# Fitting a minibinder to a stress responsive A/B barrel domain

A tryptophan, with its broad double ring, stands out among the helices and strands of this site on a bacterial stress responsive A/B barrel domain.

The target sequence: MIRHMLLVRWKPEFPEAQRQDWLDKVRALPEKIETIRSLSVGADVLDGQRSWDHGLVADFDSLDDVRAYAVHPDHLPLIAISGPNTEAMASVDFTI

The starting design, an 83-residue minibinder: SPEYILKILKMNLSKEKLIKKVDINFKKAIEEKKKSGEYSDEQIKMMQKYAKQQIKKAKKIKSIEEVRVLLTAFVYALMGKYN

Modelled complex:
């Protein structure tokens, strides 16, 4: 099983309403992409100096399923939002 | 390379020329992944299928800016970015 973790830092000018729209669409992904075993996404509540804006954790059965998720047509609209509007992203995919 | 496709997507081209040039280079980028040996045949076929689907969608879109957004998202997906 593979755990995908993502940290998102948005550009300051990216509006809160559109950040919320992105979160809602991410939460809907398991309904559209059956290989997602579990998904949790949320806003940071600590607001510390090392804090990012949002965190995502998703679990998959295999690396093949992670790679299929990456190019899945229902995932692409999320990338279309995050690509132009993020200051930074970081990720790790590890075996559990 | 996916980086070259990002450069293509910034070029001052007509919608039709942009789509054609991106289509050719999607095929090249996926062929590079096939030659790497890191992906199964099923994964390569799936990437080819989804690339073709995005090109078909792009041809139906009137706005060149919306075409750029659509195709850029698939380039990022091929790079493993913004997942």
């Amino acid at each position: 099983m593979i755990r995908h973790m993502l940290l998102v830092r948005w550009k300051p000018e990216f509006p809160e309403a559109q950040r919320q729209d992105w979160l809602d669409k991410v939460r809907a992904l398991p309904e559209k992409i059956e290989t997602i075993r579990s998904l949790s996404v949320g806003a940071d509540v600590l607001d510390g100096q090392r804090s990012w804006d949002h965190g995502l954790v998703a679990d998959f059965d295999s690396l093949d399923d992670v790679r299929a998720y990456a190019v899945h047509p229902d995932h692409l609209p999320l990338i279309a939002i995050s690509g132009p509007n993020t200051e930074a992203m970081a990720s790790v995919d590890f075996t559990i | 390379s996916p980086e070259y496709i990002l450069k293509i997507l910034k070029m001052n081209l007509s919608k039709e020329k942009l789509i054609k040039k991106v289509d050719i280079n999607f095929k090249k980028a996926i062929e590079e992944k096939k030659k790497s040996g890191e992906y199964s045949d099923e994964q390569i076929k799936m990437m080819q299928k989804y690339a073709k689907q995005q090109i078909k969608k792009a041809k139906k879109i009137k706005s060149i800016e919306e075409v750029r957004v659509l195709l850029t998202a698939f380039v990022y997906a091929l790079m493993g970015k913004y997942n």

Every structure here is computed, and every verdict on binding is a prediction from the modelled interface rather than a measurement. Each candidate is built from and compared with the baseline, the best design so far.

1. What does Tyr50Val do in the binder's third helix? It gives a far better predicted binder, which becomes the baseline. Tyrosine spreads across the target's Val71, His72 and Pro73, while valine meets only Pro73. Binder Phe74 now reaches target Val71, and binder Tyr82 trades the target's Ser82 and Gly83 for Tyr69 and Ala70. The smaller side chain may let the binder seat more comfortably.

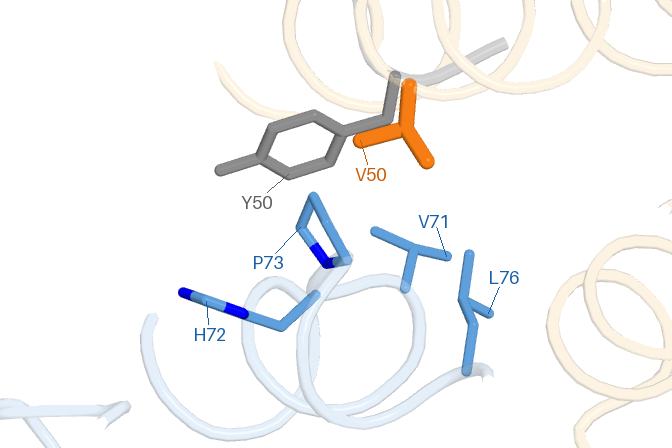
Tyr50Val, with the old side chain in gray, the new one in orange and the target's Val71, His72, Pro73 and Leu76 in blue. Only one of the repeated predictions is pictured each time, with dashes for its possible hydrogen bonds; a bond that most other predictions lack is treated as absent in the text.

2. How does Asn83Ser fare at the binder's C-terminus? This candidate is a poorer predicted binder. Serine keeps the backbone hydrogen bonds and the side-chain bond to target His75, but loses the bonds to the target's Ser82 and Leu78 backbone, along with the Trp22 contact. It is probably too short to replace the amide.

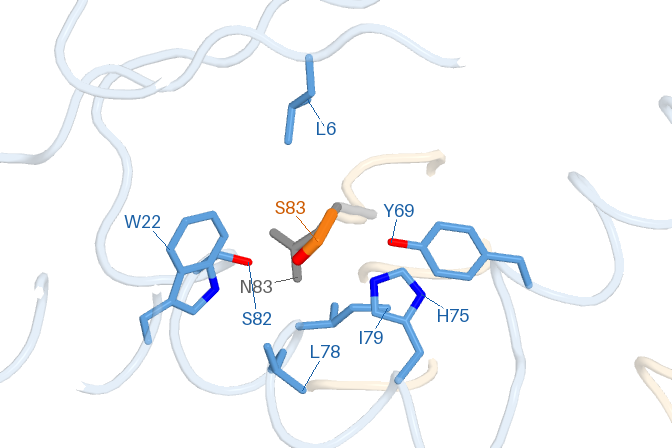
Asn83Ser beside the target's Trp22, His75, Leu78 and Ser82.

3. What comes of Ala77Leu in the fourth helix? The result is a poorer predicted binder. Alanine touches target Val71, and leucine adds Leu76 and Ile79. However, binder Glu38 and Tyr39 lose target Arg67, and binder Gln43 loses its hydrogen bond to target Asp64. The added bulk may lever that edge away.

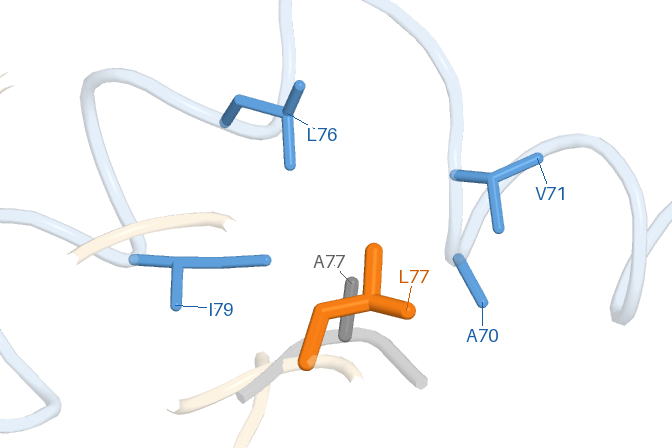
Ala77Leu with the target's Ala70, Val71, Leu76 and Ile79.

4. Back in the third helix, what about Val50Leu? It makes a far poorer predicted binder. Leucine reaches target Val71 as well as Pro73, but binder Gln43 and Gln54 lose their packing against target Arg67 and Leu76, respectively. Like tyrosine, leucine seems to take up too much room.

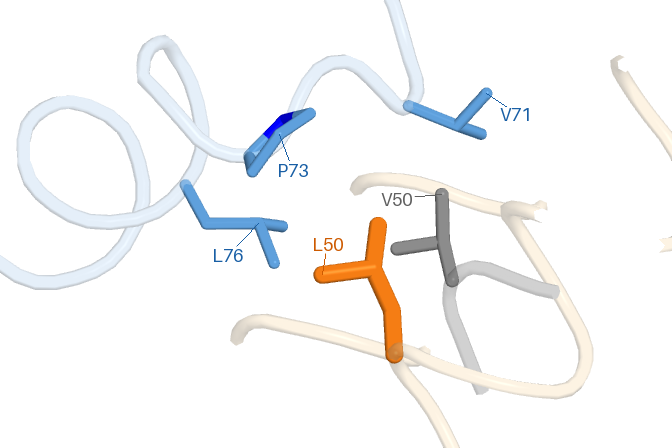
Val50Leu near the target's Val71, Pro73 and Leu76.

5. What happens with Asn83Tyr at the end of the chain? The candidate is a poorer predicted binder. The ring lies against the target's Tyr69, Ala70, His75 and Ile79, but all the hydrogen bonds asparagine makes are gone. Nonpolar contact apparently does not repay that loss.

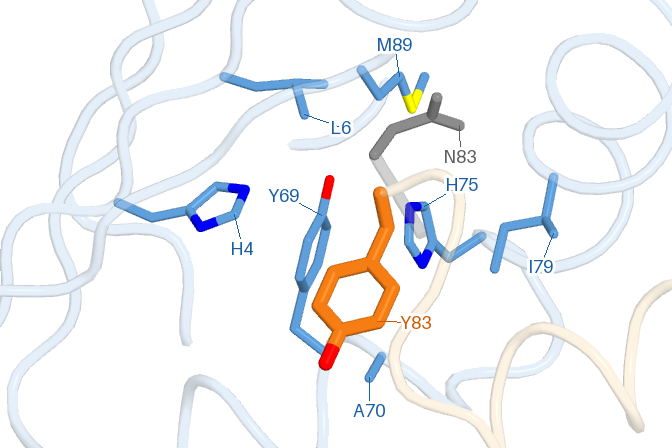
Asn83Tyr among the target's Tyr69, Ala70, His75 and Ile79.

6. How do Glu42Lys in the third helix and Ala73Gly in the fourth perform together? They yield a better predicted binder, and both are carried forward. Lysine grazes target Asp64, where glutamate has no steady contact, and its positive charge may suit that acidic neighbour. Glycine loosens alanine's contact with target Leu76 and Ala80, while binder Thr72 and Tyr76 gain target Ala80 and Pro84, respectively. Some contacts with target Asp64 and Arg67 lapse. Neither substitution can be credited alone.

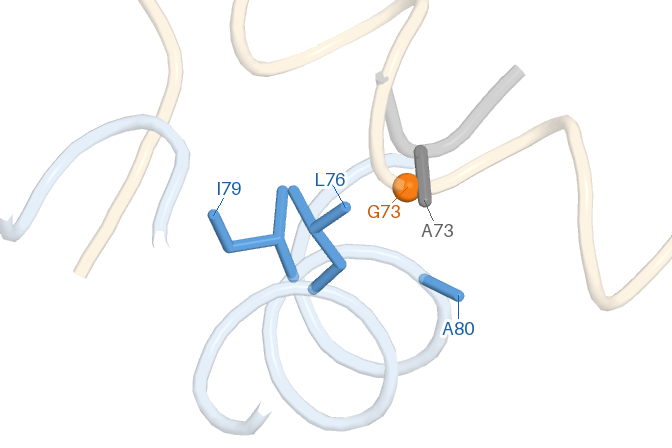
Ala73Gly opposite the target's Leu76, Ile79 and Ala80.

7. What is the effect of Tyr39Phe, in the loop before the third helix? Predicted binding is about the same, so tyrosine stays. Phenylalanine rests against target Arg67, which tyrosine does not steadily touch in this baseline, and binder Gln43 regains its hydrogen bond to target Asp64. These gains bring no clear benefit.

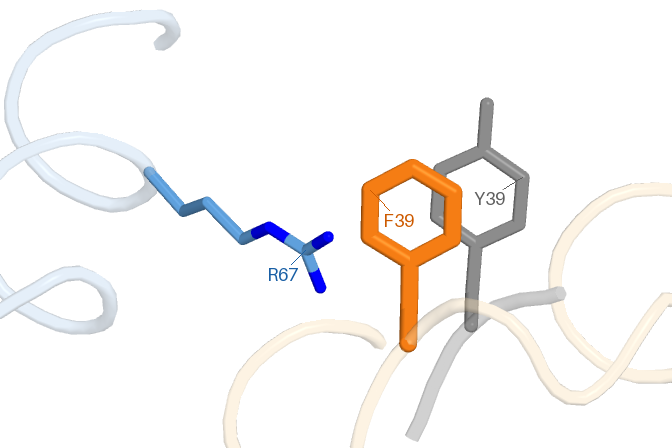
Tyr39Phe next to the target's Arg67.

8. What follows when Val50Met and Gly73Trp change the third and fourth helices at once? The pair makes a far poorer predicted binder. In the baseline, valine touches target Val71 and glycine skims target Leu76, Ile79 and Ala80. The candidate cannot be placed reliably on the target, so its contacts are unknown. Crowding by either larger side chain is plausible.

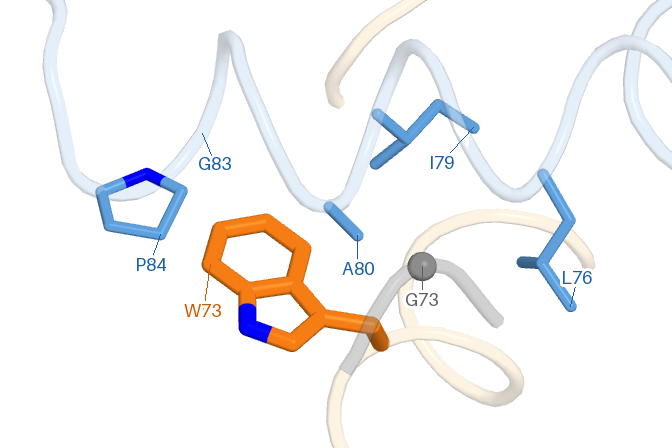
Gly73Trp with the target's Leu76, Ile79, Ala80, Gly83 and Pro84.

9. Where do Thr72Ser and Gly73Ala, neighbours in the fourth helix, leave the design? It is a comparable predicted binder, and the baseline stands. Serine gives up threonine's contacts with target Ala80 and Pro84, while alanine settles against target Leu76 and Ala80. Contacts with target Asp64 and Arg67 return, but binder Met46 loses target Ala68 and Val71. The gains and losses may cancel.

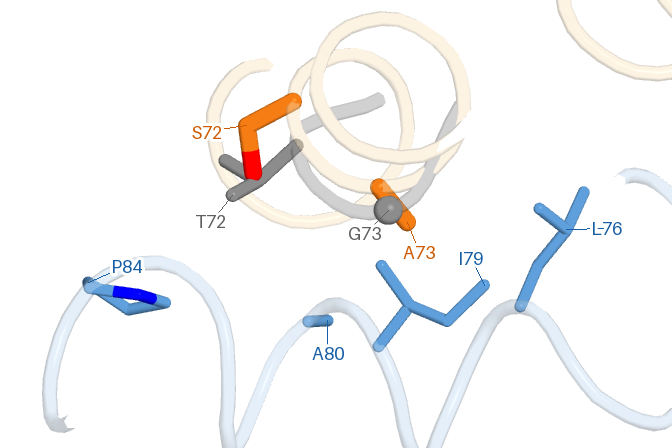
Gly73Ala and Thr72Ser beside the target's Leu76, Ile79, Ala80 and Pro84.

10. And if Gly73Ala is paired with Ala77Leu, one turn along the helix? This is a far poorer predicted binder. Light touches become firmer ones, with alanine against target Leu76 and Ala80 and leucine against target Ala70, Val71 and Ile79. Yet binder Met46, Thr72 and Phe74 each lose a contact. Leucine is the likelier cause, given candidate 3, though the combined bulk may matter.

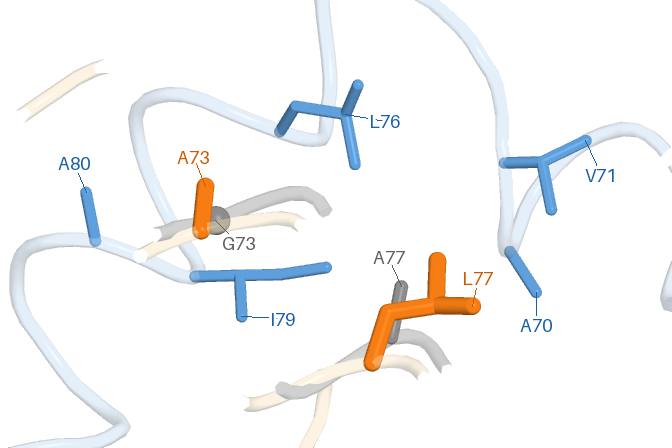
Ala77Leu and Gly73Ala facing the target's Ala70, Val71, Leu76, Ile79 and Ala80.

11. How does Gln54Val turn out in the third helix? It produces a poorer predicted binder. Glutamine lies against target Leu76, which valine only brushes, although binder Leu70 picks up that residue. Reach may be what counts, since a polar side chain can also pack through its carbon stem.

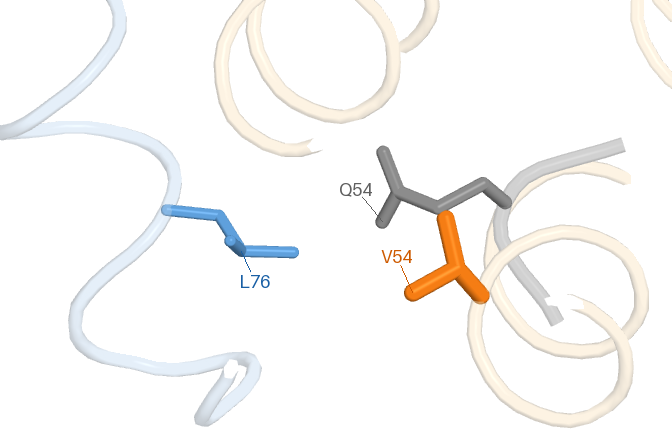
Gln54Val alongside the target's Leu76.

12. What does Asn83Gln do at the C-terminus? Predicted binding hardly changes, and asparagine is kept. Glutamine preserves the backbone hydrogen bonds to target His4 and Tyr69 and the contact with Trp22. Its side chain bonds to target His54 instead of His75 and Ser82, and touches Leu6 and Val8. A longer amide seems able to find alternative partners.

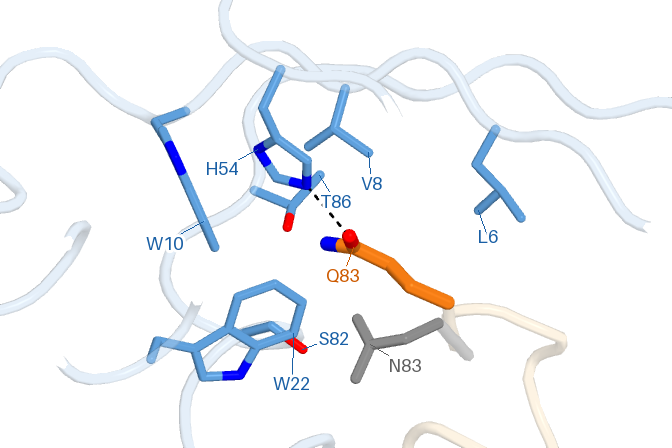
Asn83Gln among the target's Leu6, Val8, Trp22, His54 and Ser82.

13. How does Asn83Tyr behave on the present baseline? Here it gives a far poorer predicted binder. The ring meets a largely hydrophobic group including the target's Leu6, Val8, Trp10 and Trp22, and hydrogen-bonds to Thr86. Asparagine's side-chain bonds to target His75 and Ser82 disappear, and binder Lys81 loses its bonds to the target backbone at Gly83 and Thr86. Accommodating the ring may disrupt the tail's polar network.

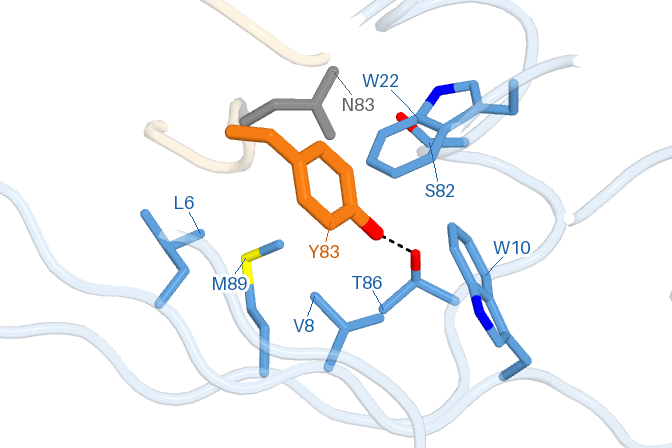
Asn83Tyr with the target's Leu6, Val8, Trp10, Trp22 and Thr86.

14. What does Gln43Ile bring to the third helix? The candidate is a better predicted binder and takes over as the baseline. Glutamine leans on target Arg67 alone, whereas isoleucine covers Asp64, Arg67 and Ala68. In the adjoining binder loop, Glu38 and Tyr39 regain target Arg67, and Ser40 hydrogen-bonds to target Asp64. The branched hydrophobic side chain probably steadies this edge.

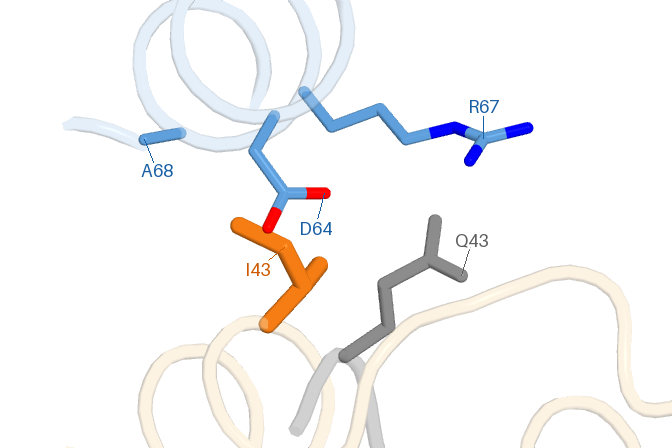
Gln43Ile against the target's Asp64, Arg67 and Ala68.

15. A turn further along, what about Met46Lys? It is a similar predicted binder, so methionine remains. Lysine keeps the contacts with target Ala68 and Val71 but drops His72. Its long carbon stem can apparently do much of methionine's job.

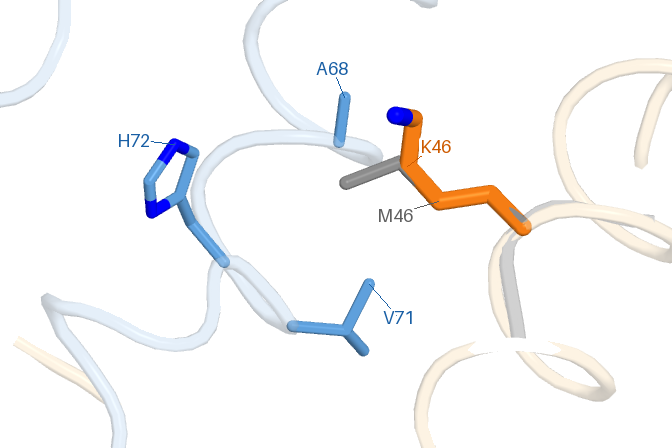
Met46Lys near the target's Ala68, Val71 and His72.

16. What results from Glu31Lys in the second helix with Met46Tyr in the third? Predicted binding stays about level, and neither is adopted. Binder position 31 has no steady target contact with either side chain. Tyrosine retains target Ala68 and Val71 and loses His72, as lysine does, suggesting that position 46 is tolerant.

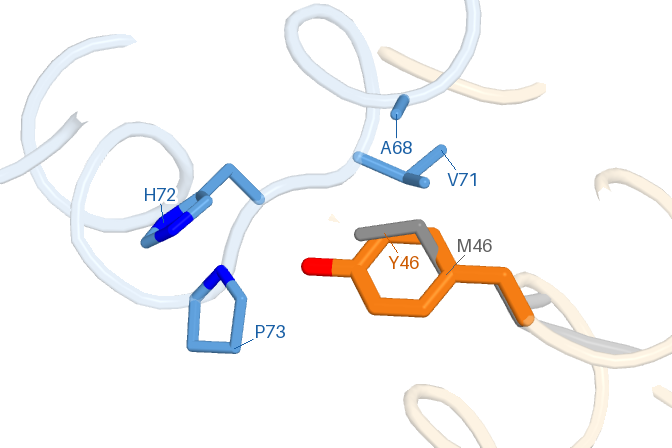
Met46Tyr beside the target's Ala68, Val71, His72 and Pro73.

The best design overall is candidate 14, which carries Glu42Lys, Gln43Ile, Tyr50Val and Ala73Gly. It is a far better predicted binder than the start, and its interface is modelled with confidence.

Its sequence: SPEYILKILKMNLSKEKLIKKVDINFKKAIEEKKKSGEYSDKIIKMMQKVAKQQIKKAKKIKSIEEVRVLLTGFVYALMGKYN

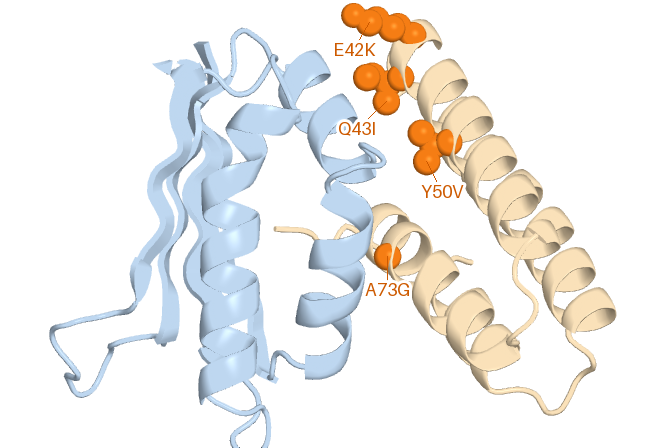
The final complex, with the target in pale blue, the binder in pale orange and side chains that differ from the start as orange spheres.

The predictions favor a binder that stays compact where its helices face the target's stretch from Val71 to Ala80. That means valine at binder position 50, alanine at 77, and glycine or perhaps alanine at 73. Around them, binder Gln54 reaches target Leu76, while binder Phe74, Tyr76 and Tyr82 supply aromatic packing, though these three are never varied.

At one edge, the predictions favor isoleucine at binder position 43, against target Asp64, Arg67 and Ala68, and accept several sizeable side chains at binder position 46. At the C-terminus they favor an amide, asparagine or glutamine, that can hydrogen-bond beside the target's Trp22. The choices to avoid in the binder are serine or tyrosine at 83, valine at 54, and extra bulk at 50 or 77, where contacts gained locally come with losses elsewhere.